User: What surface does this nanobody cover on its target, the crossover junction endodeoxyribonuclease RuvC from Maricaulis maris?

Target: MALSVRILGIDPGLRRMGWGVIRVEGSRLSAIAHGVVTPPTAAPLSERLMHLFNSVGDLVRQHGPDEAAIEEAFMAANAASALKLGHARAAAMLAPARAGLPVAEYAARLVKKSVVGTGAADKAQVAAMVGILLPGTKATADAADALAIAICHAHHRRATSLGSAA

Starting nanobody: QGQLVESGGGLVQPGGSLRLSCADAGDNFSSYTMAWYRQAPGKERELVARILSDGITIYADFVKGRFTISRDNAKSTLYLQMNSLKPEDTAMYYCARYRVDRSPDRYWGQGTRVTVSA

Predicted structure:
Amino acid sequence: MALSVRILGIDPGLRRMGWGVIRVEGSRLSAIAHGVVTPPTAAPLSERLMHLFNSVGDLVRQHGPDEAAIEEAFMAANAASALKLGHARAAAMLAPARAGLPVAEYAARLVKKSVVGTGAADKAQVAAMVGILLPGTKATADAADALAIAICHAHHRRATSLGSAA
Amino acid sequence: QGQLVESGGGLVQPGGSLRLSCADAGDNFSSYTMAWYRQAPGKERELVARILSDGITIYADFVKGRFTISRDNAKSTLYLQMNSLKPEDTAMYYCARYRVDRSPDRYWGQGTRVTVSA
Repeated sequence: MALSVRILGIDPGLRRMGWGVIRVEGSRLSAIAHGVVTPPTAAPLSERLMHLFNSVGDLVRQHGPDEAAIEEAFMAANAASALKLGHARAAAMLAPARAGLPVAEYAARLVKKSVVGTGAADKAQVAAMVGILLPGTKATADAADALAIAICHAHHRRATSLGSAA
Repeated sequence: QGQLVESGGGLVQPGGSLRLSCADAGDNFSSYTMAWYRQAPGKERELVARILSDGITIYADFVKGRFTISRDNAKSTLYLQMNSLKPEDTAMYYCARYRVDRSPDRYWGQGTRVTVSA
């Protein structure tokens, strides 16, 4: 059997964080698992961040990914929203990093272009294309976004070394 | 790049123990993340355990405290202590190394076979 790589894709957020694990074997892609993490909205920020961190750590132990990919923060409408997204991203990124995984970041426009062919794609277009690229997958919109991030990583993982000077 | 050479595999009864070793002939052992993977016949290779350069360890859920990964940087050697072995642990066991700040590709050893049967 040819060697394969498992990629954990993460679409960060404090209310809903999408995740997906894919297997890459040569040019073939398949879904291993996917879902959404929803930290309790009534909990203090620090506890919500701990929930995200612990949840991703659990996913790494459960699914054994070799590499992780996370979406870059996009410009938020205001500074407070940008900070909260930044916190969620940090919590979600630290868990795979602590587990010894390389962690790559991808702009939302690149993820959309990689999966759909246009950087302007909407969520329904992304979900539809994820279903085509990963046959048999029935993912929610948030999980499909995370799977798309993992697919984007599969396409770009060898073009630029993780952690290289950029 | 130095070769990775695994040893310590063999035939063992259920409930038995084995200690796997992986010797790294290279010069930079202490800077690498090291890992054990396994591959049963007809299955994909799967993570067993990782040990980071700073000593943090990560185990797959199926290990359930039965295995212990460790490293000896002075001897450039990685270990896997395997206790309470089950028939399901029968597989080829591979040593791997990589750095999180370099290429994501693992450098693999040739593997050592572990067979757990009555």

Expert: It covers a patch of helices, adjoining loops and strand residues, where charged side chains lie beside exposed backbone. Every structure and binding outcome here is computed rather than measured. Residues are numbered sequentially along each chain, without an antibody numbering scheme.

User: True or false: Val100Ser/Pro104Tyr is predicted to outperform the starting design.

Expert: False, it is predicted to underperform, so the start remains the running best. In the binder's CDR3 loop, Val100 originally rests against target Gly100, and Pro104 against target Glu67. The mutant cannot be placed reliably on the target, and neither swap can be blamed alone.

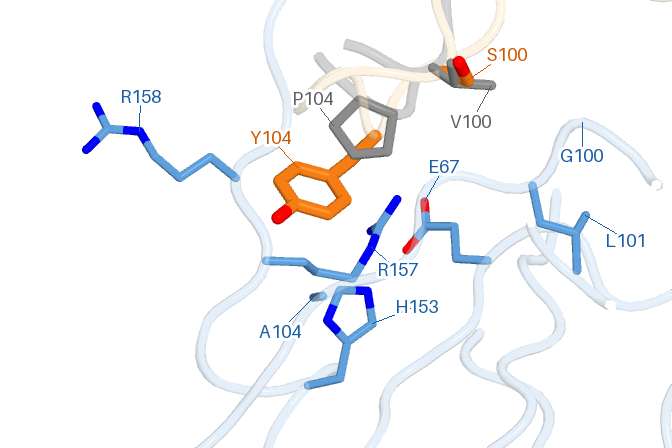
Val100Ser/Pro104Tyr, with old side chains gray, new ones orange, and target residues including Glu67 and Gly100 blue. Here and below, any dashes link polar atoms that lie close in one sampled model; the discussion ignores those that don't recur across predictions.

User: Is Ile56Phe expected to bind worse than the running best?

Expert: No, it is expected to bind far better, and becomes the running best. In CDR2, Ile56 only grazes target Arg98, whereas phenylalanine lies against it, and binder Asp54 gains a salt bridge to the same arginine. The broad ring plausibly supports the arginine where the aspartate can reach it.

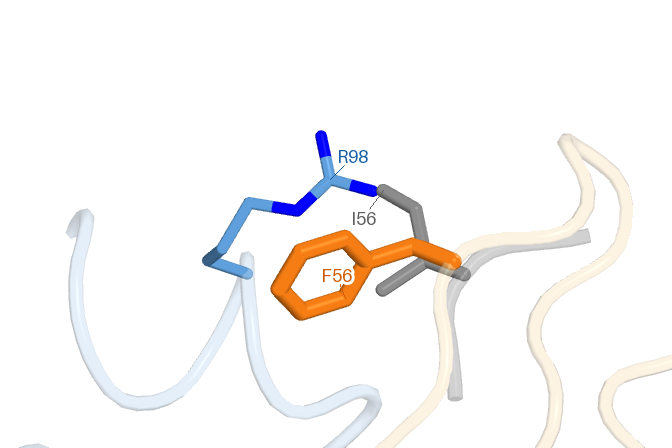
Ile56Phe beside target Arg98.

User: Which way does predicted binding move with Asp54Ser/Phe56Gly/Tyr98Trp?

Expert: Sharply downward, with no dependable pose. The swaps remove both the charge and the ring that hold target Arg98. They also replace the CDR3 tyrosine that hydrogen-bonds to the backbone of target Gly100 and touches target Pro102. Any of these changes could contribute.

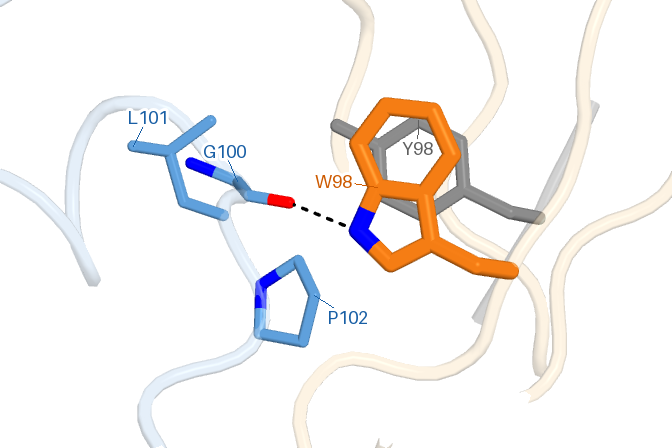
Tyr98Trp with target Gly100, Leu101 and Pro102.

User: True or false: Thr33Val/Pro104Tyr would beat the running best in modelled binding.

Expert: True, it is modelled to bind better, and both swaps carry forward. CDR1 position 33 skims target Gly100 before and after. Binder Tyr104 keeps proline's contact with target Glu67 and also reaches Pro102, His153, Arg157 and Ser161. Binder Asp105 loses an unfavorable approach to target Glu67, but also its salt bridge to Arg157, while binder Tyr98 leaves target Pro102. This comparison cannot separate the two swaps.

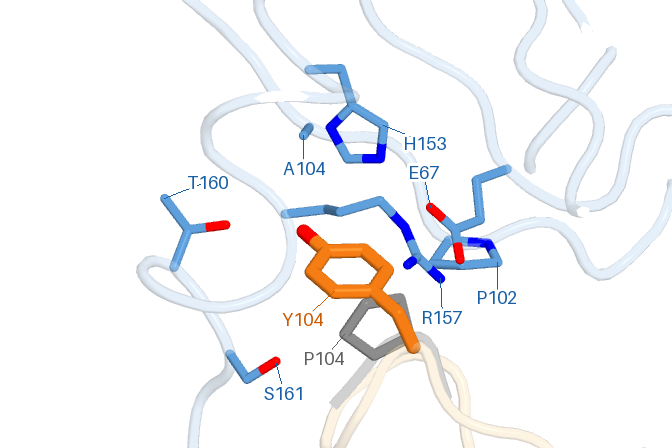
Pro104Tyr among target Glu67, Pro102, His153, Arg157 and Ser161.

User: Is Tyr59Gly predicted to be a worse binder than the running best?

Expert: No, it is predicted to be about equivalent, and is not kept. Either residue at this CDR2 position only brushes target Arg61, suggesting that the ring contributes little to the interface.

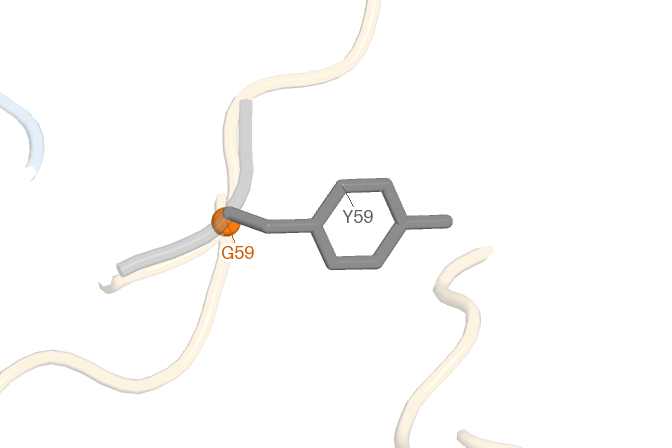
Tyr59Gly, with no target residue near enough to be drawn.

User: For Leu52Thr/Ile58Asn/Tyr59Glu, what is the direction of any predicted change?

Expert: Upward: predicted binding improves, making this the running best. Binder Leu52 sat against target Gly100, while the smaller threonine only skims Arg98 through Gly100. Binder position 58 still meets target Ala99, and position 59 stays marginal.

Elsewhere, binder Arg50 gains a hydrogen bond to target Ala99's backbone, binder Phe56 reaches that alanine, and binder Val33 settles against target Gly100, although binder Asp105 loses its salt bridge to target Arg158. Together, the swaps may let CDR2 seat more closely.

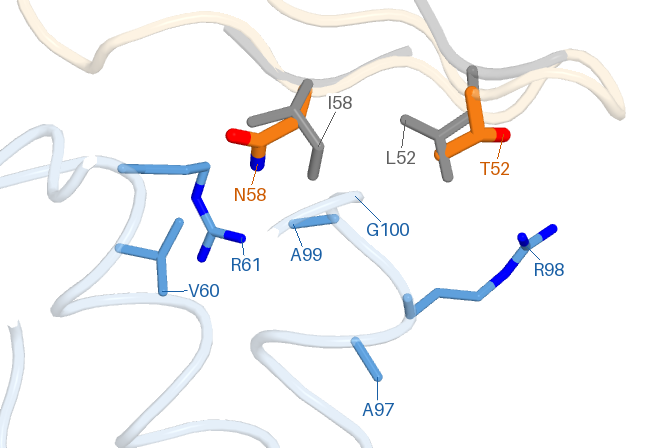
Leu52Thr and Ile58Asn near target Arg98, Ala99 and Gly100.

User: True or false: Asn58Phe/Val100Gly is computed to outperform the running best.

Expert: False, it is computed to bind worse. Binder Phe58 extends beyond target Ala99 to Arg61 and Arg98, but the glycine gives up valine's contact with target Pro102. Binder Arg50 gains contact with target Gly100, while binder Phe56 leaves target Ala99 and binder Asp61 loses a salt bridge to target Arg61. Crowding in CDR2 or a looser CDR3 could be responsible.

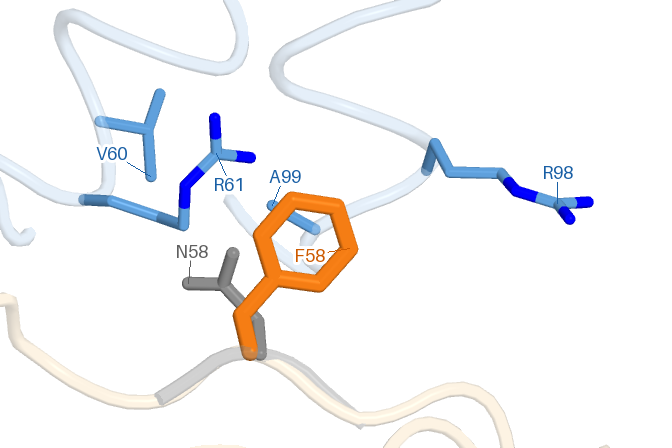
Asn58Phe with target Val60, Arg61, Arg98 and Ala99.

User: Is Tyr104Pro worse in predicted binding?

Expert: No, the predictions are about level, and tyrosine stays. Proline keeps contact with target Glu67 and trades Pro102, His153 and Arg157 for Leu162. Meanwhile, binder Tyr98 regains target Pro102, and binder Asp105 its salt bridge to target Arg157. These may compensate, so tyrosine's wider reach appears dispensable here.

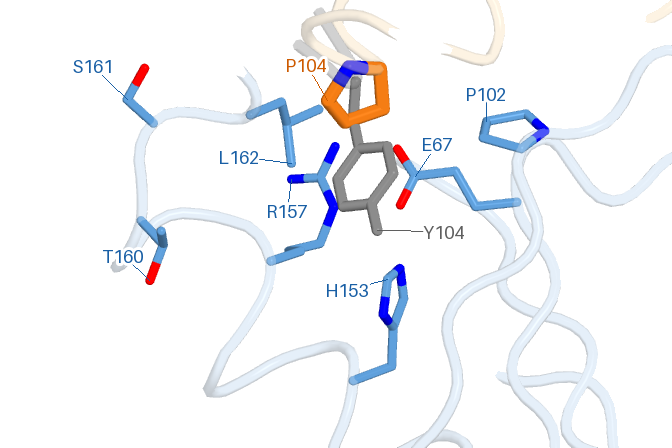
Tyr104Pro amid target Glu67, Pro102, His153, Arg157 and Leu162.

User: In which direction does Thr52Tyr/Asn58Val take modelled binding?

Expert: Steeply downward, and the pose shifts. Where threonine made glancing contact, binder Tyr52 presses against target Val60, Gly64, Ala99 and Leu101 and bonds to Pro65's backbone. Binder position 58 leaves target Ala99 and merely grazes Gly64. Binder Arg50 and Ser53 find new polar partners, but the framework loses its links from Tyr37 to target Asp66 and from Glu44 to target Arg6 and Arg23. The bulky tyrosine may push the binder out of position, though its effect is not isolated.

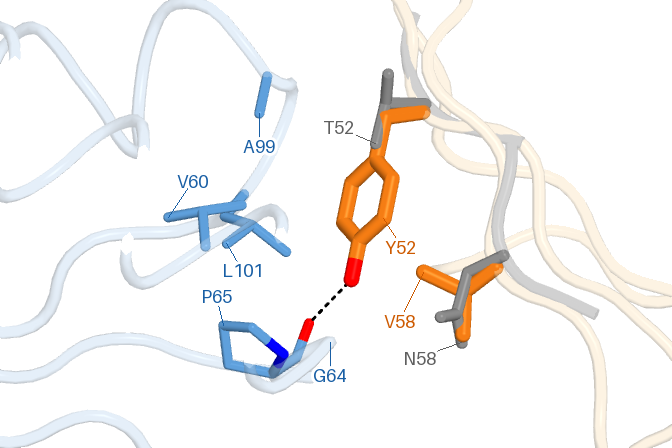
Thr52Tyr/Asn58Val near target Val60, Gly64, Pro65, Ala99 and Leu101, with the old binder laid onto the new pose.

User: True or false: Tyr98Pro/Val100Trp/Ser103Asn is expected to surpass the running best.

Expert: False, it is expected to fall far short, and no trustworthy pose emerges. Previously, binder Tyr98 bonded to target Gly100's backbone, binder Val100 leaned on target Pro102, and binder Ser103 skimmed target Ser161. Proline cannot supply tyrosine's hydroxyl, and tryptophan may be too large, but their separate effects are unknown.

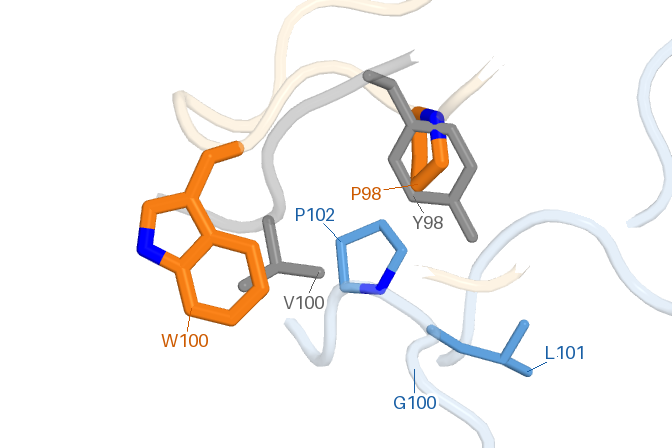
Tyr98Pro and Val100Trp beside target Gly100, Leu101 and Pro102.

User: Is Arg50Tyr predicted to bind worse than the running best?

Expert: Yes, far worse. Binder Arg50 hydrogen-bonds to the backbone of target Pro65 and Ala99 and lies against Leu101. The mutant adopts a different pose, with its tyrosine on target Ala128, Met129 and Ile132. Arginine's long, branched hydrogen-bond donor probably bridges the original site in a way tyrosine cannot.

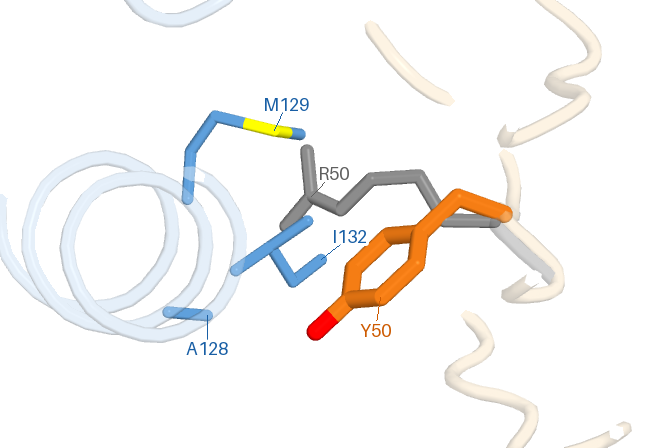
Arg50Tyr with target Ala128, Met129 and Ile132, with the old binder superimposed on the new pose.

User: And for Arg50Ser, which way does computed binding go?

Expert: Far downward, with no reliable placement. Serine is presumably too short to span the backbone of target Pro65 and Ala99. Since both a large and a small replacement fare badly, arginine's particular chemistry seems to matter.

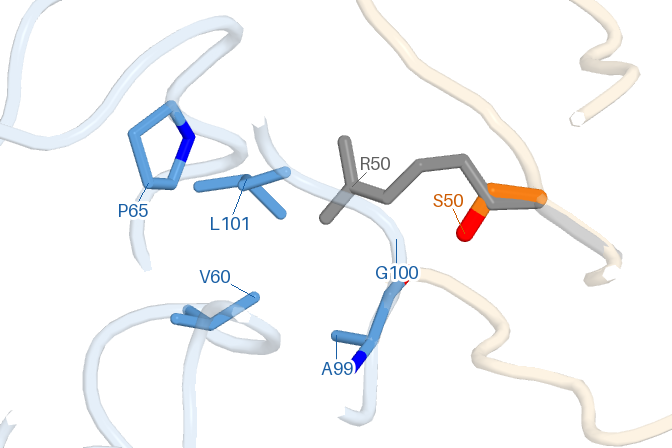
Arg50Ser laid onto the earlier pose, near target Pro65, Ala99 and Leu101.

User: True or false: Ser103Thr would outperform the running best in the predictions.

Expert: False, the two are predicted roughly to tie, so serine stays. Threonine turns a faint contact with target Ser161 into a hydrogen bond, while binder Asp61 loses its salt bridge to target Arg61. These changes may cancel, or both may matter little.

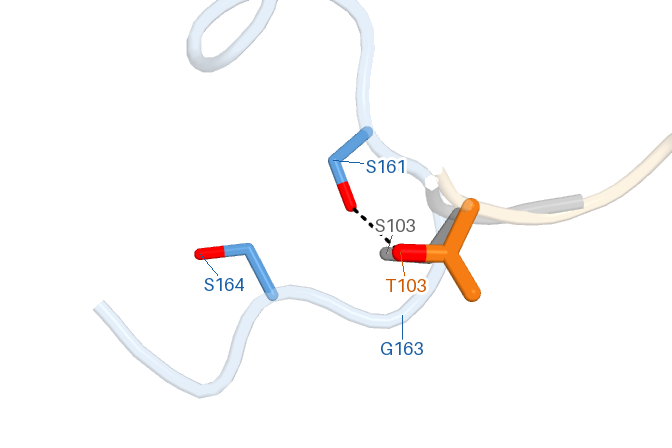
Ser103Thr beside target Ser161, Gly163 and Ser164.

User: Is Phe56Tyr/Val100Ala/Arg106Leu modelled as a worse binder?

Expert: Yes, much worse. Binder Tyr56 preserves the ring's contacts with target Arg98 and Ala99. However, alanine loses valine's hold on target Pro102 and only grazes Gly100, and leucine cannot make arginine's hydrogen bond to target Asp66's backbone. Binder Arg50 also loses its bond to target Ala99. These losses plausibly add up, though no single swap is isolated.

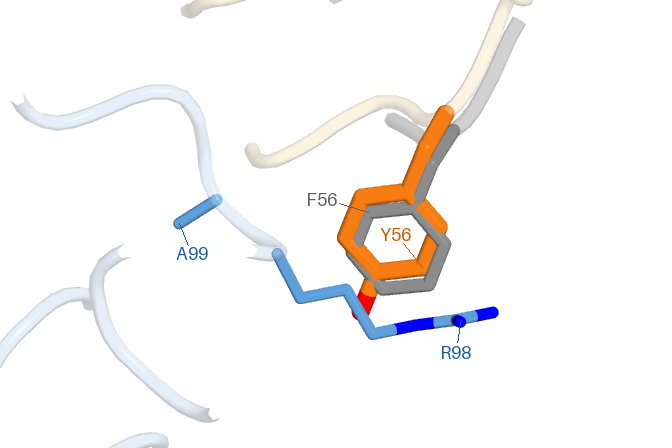
Phe56Tyr with target Arg98 and Ala99.

User: What direction does predicted binding take with Phe56Tyr/Asn58Phe?

Expert: Downward: predicted binding deteriorates. Binder position 56 keeps target Arg98 but loses Ala99, while binder position 58 keeps that alanine and adds target Val60 and Arg61. Binder Arg50's bond to target Ala99 disappears, as does binder Asp61's salt bridge. Both mutants carrying Phe58 fare worse, hinting that a ring there disturbs its neighbors, although each includes another swap.

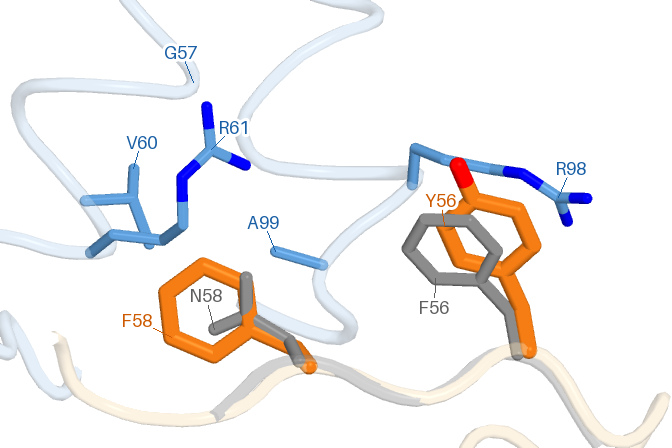
Phe56Tyr/Asn58Phe near target Val60, Arg61, Arg98 and Ala99.

User: Which design ranks best overall?

Expert: The one carrying Thr33Val/Leu52Thr/Ile56Phe/Ile58Asn/Tyr59Glu/Pro104Tyr. It is predicted to bind far better than the start, with a confidently modelled interface.

Its sequence: QGQLVESGGGLVQPGGSLRLSCADAGDNFSSYVMAWYRQAPGKERELVARITSDGFTNEADFVKGRFTISRDNAKSTLYLQMNSLKPEDTAMYYCARYRVDRSYDRYWGQGTRVTVSA

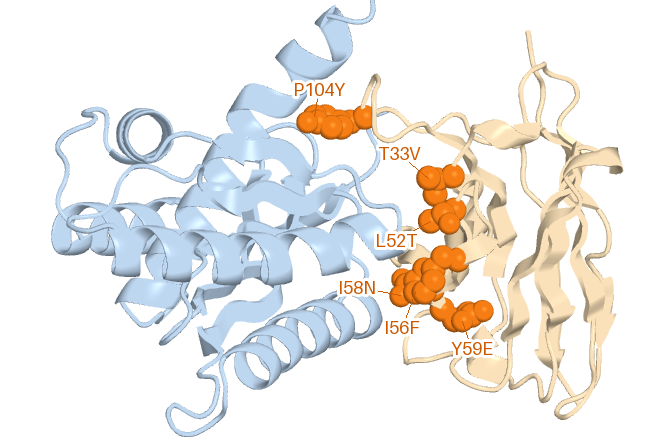
The whole final complex, with the target pale blue, the binder pale orange, and side chains that differ from the start as orange spheres.

User: What does this target want from a binder?

Expert: The predictions favor hydrogen bonds to its exposed backbone and a close fit around target Arg98 through Pro102. Single swaps give the clearest evidence: arginine at binder position 50 to bridge target Pro65 and Ala99, and phenylalanine at 56 against target Arg98, where binder Asp54 also pairs.

Combined swaps more tentatively support keeping binder Tyr98 and Arg106 for backbone hydrogen bonds, valines at 33 and 100 for compact nonpolar contact, and modest side chains at 52 and 58. In the favored pose, framework Tyr37 and Glu44 engage the target's charged residues.

Binder positions 59, 103 and 104 tolerate the single swaps examined. The predictions argue against replacing binder Arg50 and, less firmly, against rings at 52 or 58, even when they add contacts.